The target is HxsD, a His-Xaa-Ser system protein from Pseudomonas; the sequence used here may represent just one domain of it. The site is a helical stretch near its C-terminal end, where hydrophobic side chains lie among charged and polar ones.

Target sequence: MIHEITARMDSKMSWDLSITLDSGIYSLSVVQRVVYALASLLNISVQRSEAVIILYIVPTSLAGEGPTLGFDAARELVQRNLTDFALREEIHRETSGLREIIASAALRGAGI

Starting minibinder, 63 residues: SKKLSKKEYAEVLIELIKNLGRLEAMYEKVPYLSPEEKKELIEEYKEIKKEVAEFVELVEENS

Folding the sequences together gives this model.
């Protein structure tokens, strides 16, 4: 005789997610912007060590209902935001460097 | 290689600075861009890097 699964569905209807990031690729600044951008949907705790940044992610919950966002959707949203803010930071860094290169070359061209 | 006139030098430099300014204006918008727009931004970024390298070579050839 098979019994229906009942109370265990609360644990299956809630989830957590852990993402380990290479700190050489993802800066703390990028991670902080992702945490801020997703704060209404996800509670994200950040742990930093020498080589890695670890994100511990749980969904927010409203009015005692289940998670506001499913596991797969949350994973995709966090990954997309990490990529987007990392790209933004790289472009900012590169334009600062390129501006310095252009200025230096312009001065050499002017004979200074 | 051909020597640059003062006018040609100024025109190349102005264009580089203008393109760089456009790229900087786009970076705040990255999280709101479509995948197609992000691809275009990445290609523009690569092109600007190449243009800067060419400008540096041109300056070296004319100094």
């Amino acid at each position: 005789m098979i019994h229906e699964i009942t109370a265990r569905m609360d644990s299956k209807m809630s989830w957590d997610l852990s993402i380990t990031l290479d700190s050489g690729i993802y800066s703390l600044s990028v991670v902080q912007r992702v945490v801020y951008a997703l704060a209404s949907l996800l509670n994200i705790s950040v742990q930093r060590s020498e080589a890695v940044i670890i994100l511990y992610i749980v969904p927010t919950s409203l009015a005692g209902e289940g998670p506001t966002l499913g596991f797969d959707a949350a994973r995709e949203l966090v990954q997309r935001n990490l990529t987007d803010f990392a790209l933004r930071e790289e472009i900012h860094r590169e334009t600062s460097g390129l501006r310095e290169i252009i200025a230096s070359a312009a001065l050499r061209g002017a004979g200074i | 290689s051909k020597k640059l006139s003062k006018k040609e030098y100024a025109e190349v430099l102005i264009e580089l600075i203008k393109n760089l300014g456009r790229l900087e204006a786009m970076y705040e918008k990255v999280p709101y861009l479509s995948p197609e727009e992000k691809k275009e931004l990445i290609e523009e970024y690569k092109e600007i890097k190449k243009e800067v390298a060419e400008f540096v070579e041109l300056v070296e050839e004319n100094s």

The binder lays two helices along the site, which runs roughly from target Asp84 to Gly109. In what follows, residues numbered up to 63 belong to the binder, and higher numbers belong to the target. All structures are predicted, and every change in binding is a computational model's assessment of them, with nothing measured. Each round modifies the running best, which at first is the starting design.

Round 1. In the binder's first helix, Ile17 has no stable contact with the target, while Val30 rests against Asp84, Leu87 and Arg88. What happens with Ile17Phe and Val30Ile together?

Prediction: The pair is favored by the calculation, and both substitutions enter the running best. Phe17 reaches Arg99 and Ile102, Ile30 keeps the valine's partners, and binder Lys49 gains a salt bridge to Glu94. The ring plausibly covers surface that isoleucine cannot reach, although neither substitution can be credited separately.

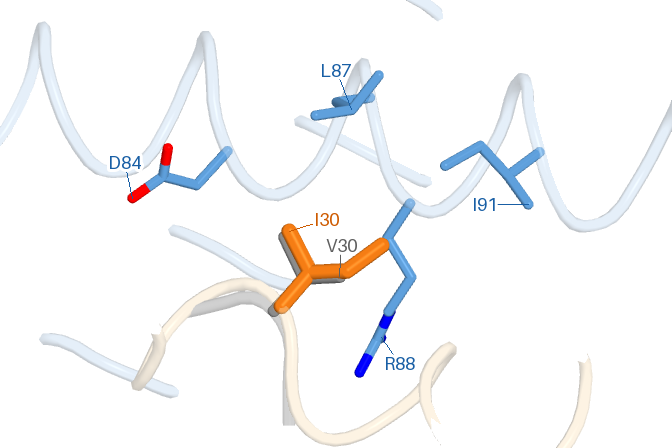
Val30Ile beside target Asp84, Leu87, Arg88 and Ile91, with the old side chain gray, the new one orange and target residues blue. These views use one predicted model apiece and draw its polar contacts as dashes; the discussion ignores those that don't recur across predictions.

Round 2. Tyr9, early in the first helix, lies against target Gly109. How does Tyr9Leu fare?

Prediction: Computed affinity is essentially unchanged, so Tyr9 stays. Leucine finds no lasting partner on the target, which suggests that the tyrosine's contact at this edge contributes little.

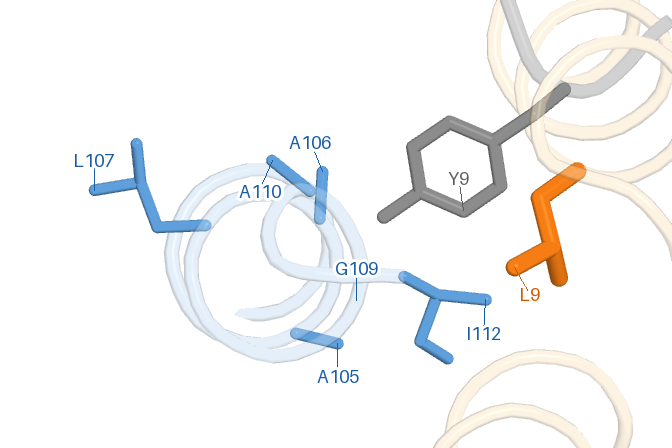
Tyr9Leu near target Ala105, Ala106, Gly109 and Ile112.

Round 3. Leu20, in the first helix, nestles among Thr95, Leu98 and Arg99 at the middle of the site. What does Leu20Phe do?

Prediction: It is predicted to weaken binding greatly, and leucine is retained. The model cannot place this binder reliably, so there are no new contacts to read. A rigid aromatic ring may be a poor match for a space that accommodates branched leucine.

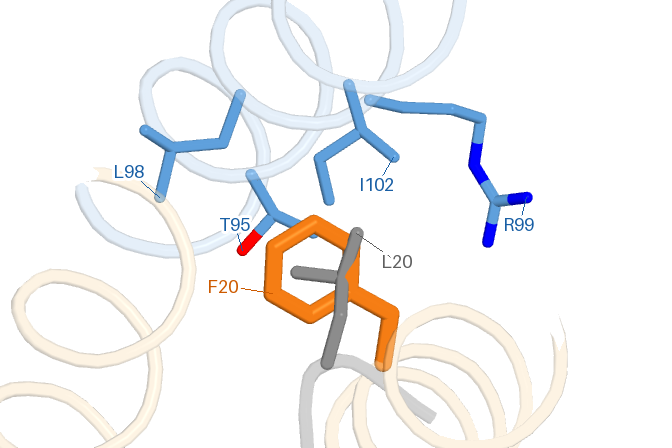
Leu20Phe among target Thr95, Leu98, Arg99 and Ile102.

Round 4. Near the end of the second helix, Val59 touches target Ala105 and Arg108. What follows from Val59Gln?

Prediction: The variant is inferior by the score and is set aside. Glutamine only grazes Ala105 and Gly109, and farther away binder Tyr27 loses its contacts with Ile91 and Thr95. A longer, polar side chain probably cannot reproduce valine's compact fit against the alanine.

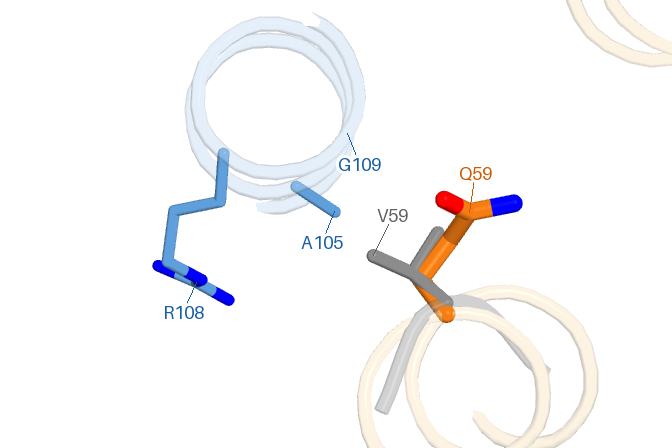
Val59Gln with target Ala105, Arg108 and Gly109.

Round 5. Val56, a turn earlier in that helix, makes only glancing contact with Ile101, Ala105 and Arg108. How does the calculation judge Val56Trp?

Prediction: It is disfavored, and Val56 remains. Tryptophan does settle against Ile101, Ser104, Ala105 and Arg108, but binder Tyr27 again loses its hold on Ile91 and its hydrogen bond to Thr95. The bulky ring may shift the whole binder, so that added contact in one place costs fit in another.

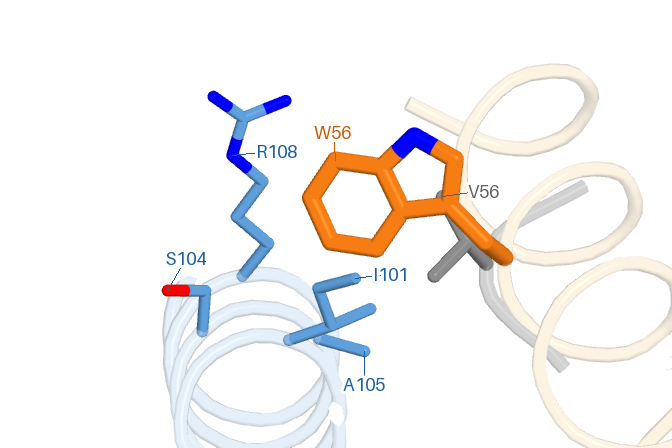
Val56Trp with target Ile101, Ser104, Ala105 and Arg108.

Round 6. In the first helix, Phe17 covers Arg99 and Ile102, and Glu24 forms a salt bridge with the same arginine. What is the effect of Phe17Leu with Glu24Ala?

Prediction: Modelled affinity is lower, and neither substitution is kept. Leu17 only brushes Arg99 and Ile102, while Ala24 has no charge to offer and scarcely reaches Thr95. Arginine can use both a nonpolar neighbor along its stem and an acid at its tip. Both are diminished here, so the cost cannot be assigned to either alone.

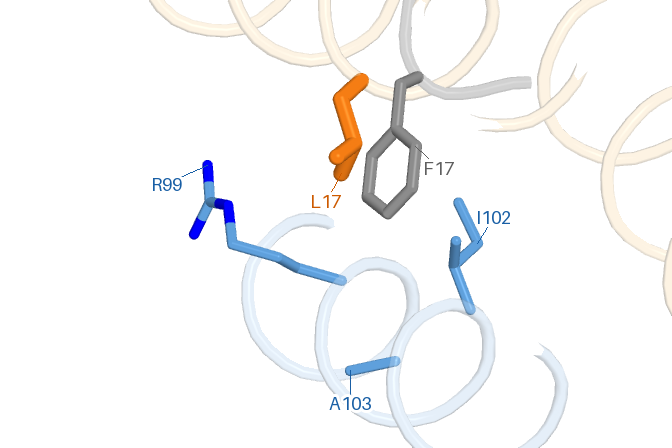
Phe17Leu beside target Arg99, Ile102 and Ala103.

Round 7. Val59 still sits against Ala105 and Arg108 in the running best. What about an aromatic residue there, Val59Tyr?

Prediction: The calculation strongly disfavors it, and valine stays. No dependable bound arrangement emerges. Taken with the glutamine result, this suggests that the second helix passes too close to the target here to suit a large side chain.

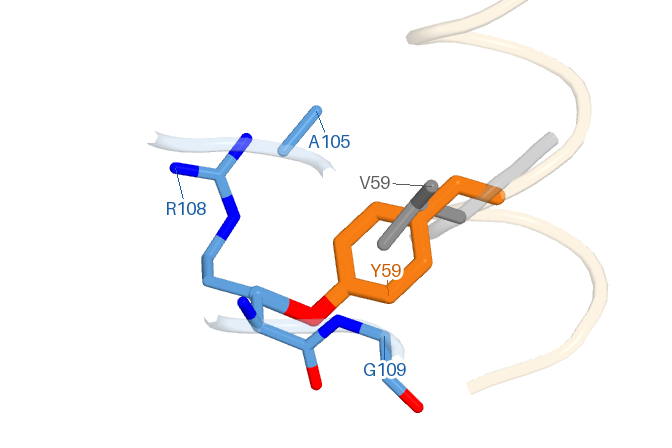
Val59Tyr near target Ala105, Arg108 and Gly109.

Round 8. Leu23, in the first helix, leans on target Ile91 and Thr95. How does the design respond to Leu23Gln?

Prediction: Binding is predicted to weaken, leaving the running best as it is. Gln23 makes no consistent target contact, and binder Leu41 also loses touch with Ile91. Glutamine is close to leucine in size, so its polar amide is the likely mismatch beside the target's hydrophobic isoleucine.

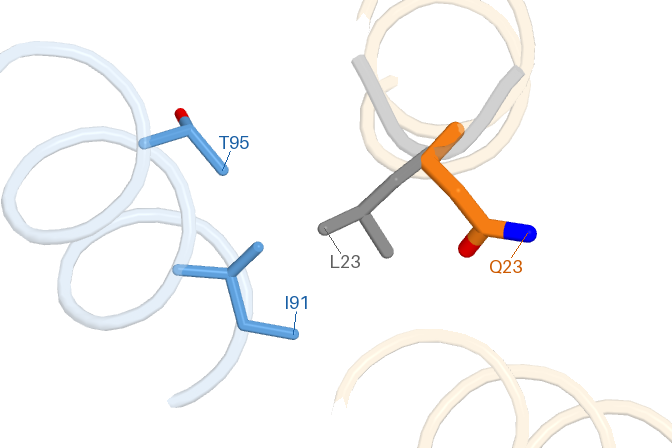
Leu23Gln opposite target Ile91 and Thr95.

Round 9. Lys38, early in the second helix, makes a salt bridge with target Asp84. What comes of Lys38Glu?

Prediction: This design is inferior by the score, so lysine is kept. Its placement on the target is uncertain, but a reasonable inference is that reversing the charge replaces an attraction to Asp84 with repulsion.

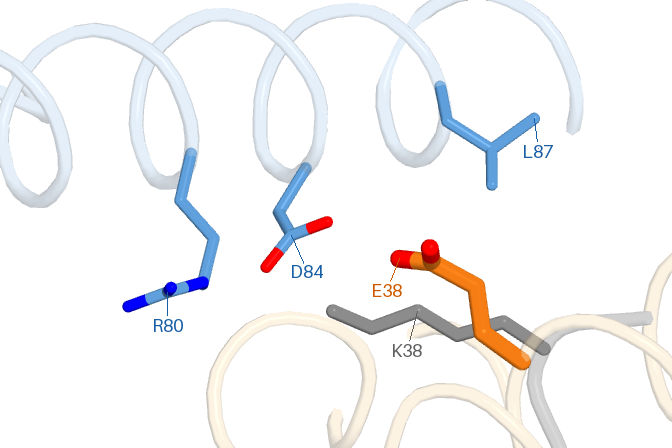
Lys38Glu with target Arg80, Asp84 and Leu87.

Round 10. Gly21 lies just within reach of Arg99, and Ile30, also in the first helix, contacts Asp84, Leu87 and Arg88. Where do Gly21Ala and Ile30Val lead?

Prediction: Together they give lower predicted affinity and are dropped. Ala21 remains marginal to Arg99, Val30 keeps Asp84 and Leu87 but loses Arg88, and the bridge from binder Lys49 to Glu94 disappears. Shortening residue 30 may matter, but valine reaches Arg88 in the starting design, and the added methyl at 21 could also be responsible.

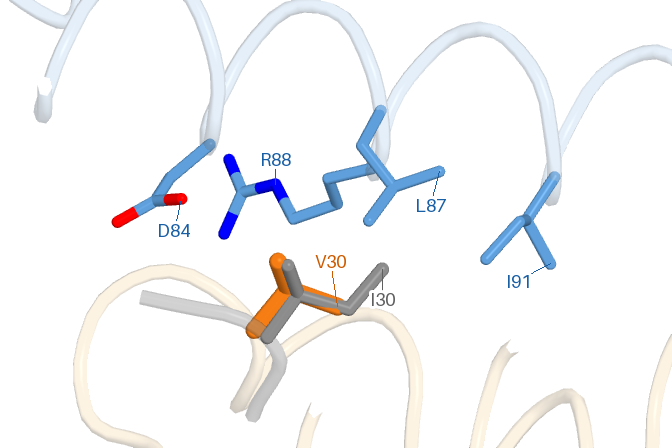
Ile30Val beside target Asp84, Leu87, Arg88 and Ile91.

Round 11. Leu23 continues to meet Ile91 and Thr95. What happens when it becomes its isomer, in Leu23Ile?

Prediction: The two designs are about level by the score, and Leu23 stays. Isoleucine touches the same pair only lightly, while binder Glu24 gains contact with Thr95. Compared with glutamine, this suggests that nonpolar character matters more at position 23 than exact shape.

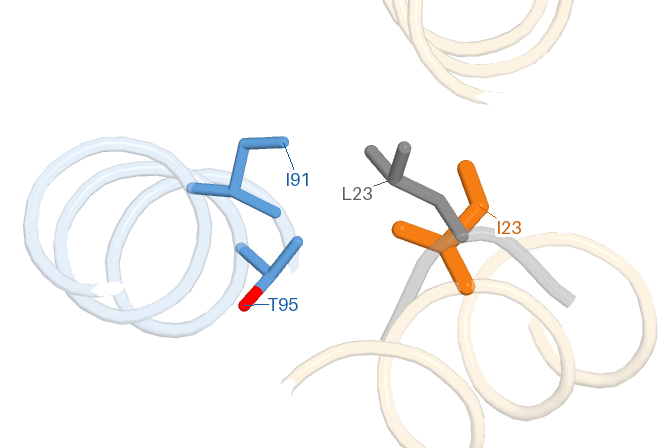
Leu23Ile opposite target Ile91 and Thr95.

Round 12. With Lys38 still paired to target Asp84, what does Lys38Tyr bring?

Prediction: Expected affinity is far lower, and the substitution is discarded. The model finds no trustworthy way to seat the binder. Both replacements tried here remove the positive charge, which points to a role for the salt bridge; tyrosine's bulk may add a further penalty.

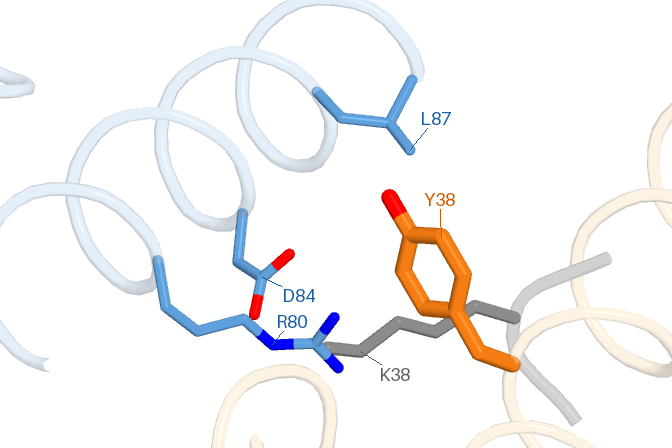
Lys38Tyr with target Arg80, Asp84 and Leu87.

Round 13. Tyr45, in the second helix, lies against target Glu94 and hydrogen-bonds to it. How does Tyr45Leu compare?

Prediction: It is predicted to strengthen binding and joins the running best. Leucine keeps the contact with Glu94 without the hydrogen bond. Binder Ile30, Lys49 and Val52 gain contacts with Ile91, Leu98 and Ile101 respectively, although Leu23 loses Ile91. The smaller side chain may let the helices settle more closely onto these hydrophobic residues, and a hydrogen bond can be cheap to lose if water takes its place.

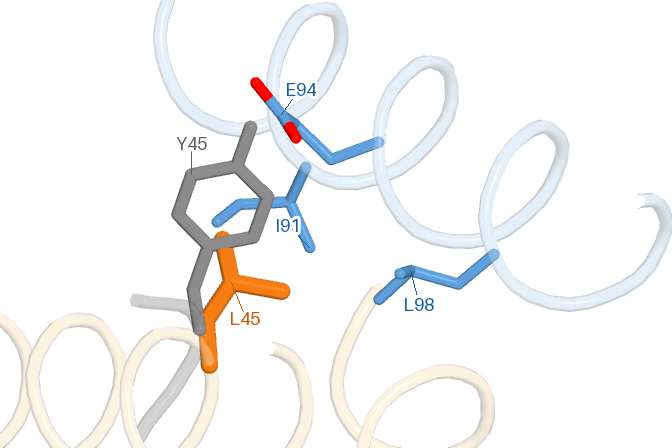
Tyr45Leu near target Ile91, Glu94 and Leu98.

Round 14. In the updated running best, Glu28 of the first helix forms a salt bridge with target Arg88. What is the result of Glu28Phe?

Prediction: The calculation disfavors it, so Glu28 is retained. Phenylalanine has no settled contact with the target, and binder Pro31 loses Phe85. The substitution seems to give up a charge pair for a ring with no target surface to cover.

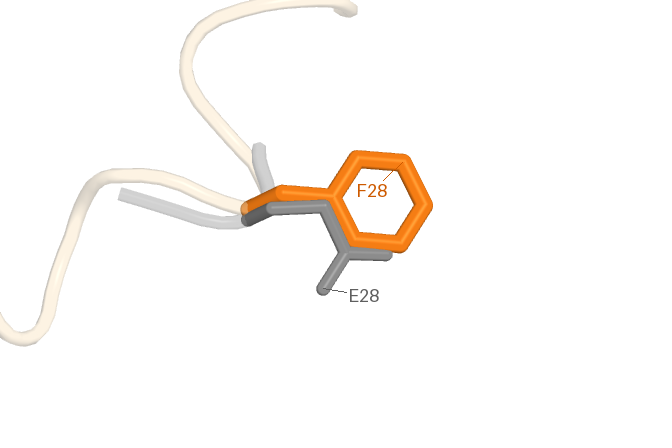
Glu28Phe, with the old binder superimposed on the new pose and no target residue near enough to draw.

Round 15. Its neighbor Tyr27 now rests on target Arg88 and His92. What does Tyr27Asn do to the design?

Prediction: The variant is superior by the score and becomes the running best. Asn27 hydrogen-bonds to the backbone of Arg88 and fits against Arg88 and Ile91. Further hydrogen bonds appear from binder Glu24 to Thr95 and between the backbone of Glu28 and Arg88, while a few packing contacts are lost. A short amide probably permits a close polar fit that the ring obstructs.

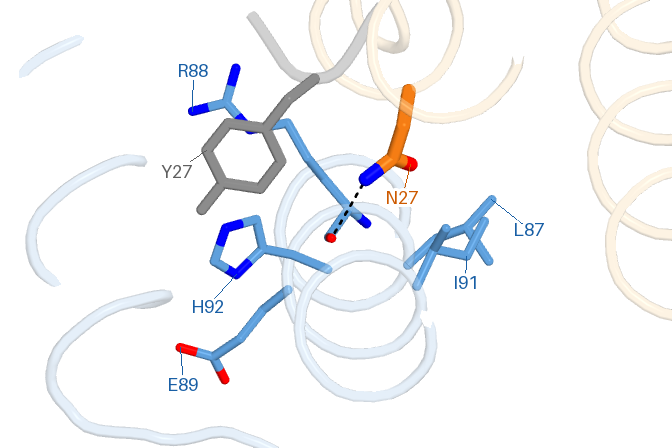
Tyr27Asn among target Leu87, Arg88, Ile91 and His92.

Round 16. Asn27 thus engages both the Arg88 backbone and Ile91. How is Asn27Trp received?

Prediction: It is heavily disfavored by the calculation, and asparagine stays. Tryptophan contacts only His92, and the hydrogen bond from this position is gone. At the other end of the site, binder Tyr9 and Val59 lose Gly109 and Arg108 respectively, so the large ring may be tilting the binder.

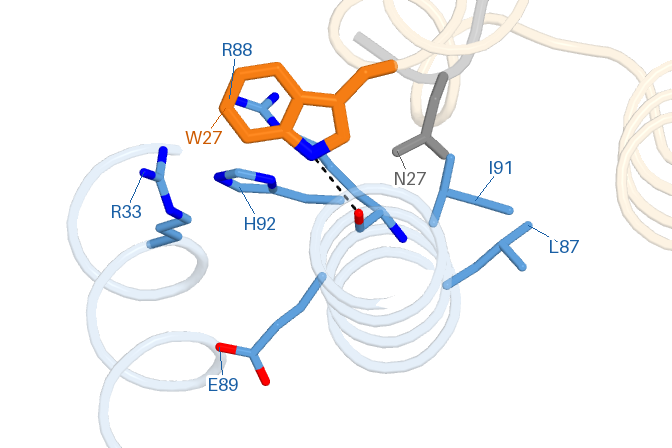
Asn27Trp among target Leu87, Arg88, Ile91 and His92.

Round 17. Leu20 sits among Thr95, Leu98 and Arg99, and Asn27 holds Arg88 and Ile91. What happens when Leu20Phe is combined with Asn27Gly?

Prediction: Binding is predicted to weaken sharply, and neither substitution is adopted. Phe20 contacts Leu98, Arg99 and Ile102 but not Thr95, while Gly27 hardly meets Arg88 and lacks the amide that bonded to it. Leu20Phe is strongly disfavored alone in round 3, so it may explain much of this, and glycine's share remains unknown.

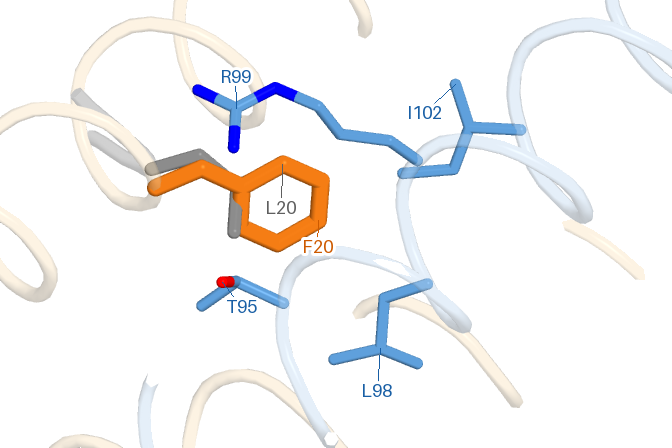
Leu20Phe with target Thr95, Leu98, Arg99 and Ile102.

The best design overall is the one from round 15, carrying Ile17Phe, Tyr27Asn, Val30Ile and Tyr45Leu. It is far superior to the start by the score, and its interface is modelled with confidence, though whether it really binds is unknown.

Final sequence: SKKLSKKEYAEVLIELFKNLGRLEAMNEKIPYLSPEEKKELIEELKEIKKEVAEFVELVEENS

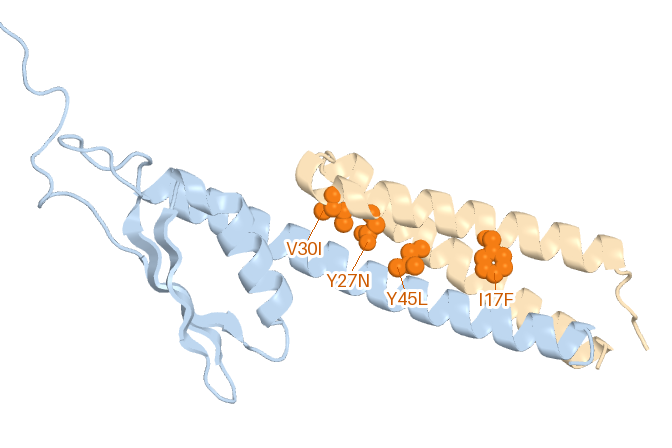
The whole final complex, with the target pale blue, the binder pale orange and side chains that differ from the start as orange spheres.

For this target, the predictions favor a core of mostly medium-sized hydrophobic side chains. Binder Leu20 and Val52 cover the region around target Leu98, Ile30, Leu41 and Ile42 cover Leu87 and Ile91, and compact Val59 meets Ala105. Leucine is preferred to tyrosine at 45, and position 23 accepts leucine or isoleucine. Rings have their places too: Phe55 lies over Ala105 and Ala106, and Phe17 over Arg99 and Ile102, although its benefit is never isolated.

Around that core, the calculation favors matched polar partners: Lys38 for target Asp84, Glu28 for Arg88, and a short amide at 27 for the Arg88 backbone. Salt bridges from Glu24 to Arg99 and from Lys49 to Glu94 complete the modelled pattern. The predictions argue against bulky aromatics at 20, 27, 56 and 59, glutamine in place of the hydrophobic residues at 23 and 59, and giving up the complementary charges at 28 and 38.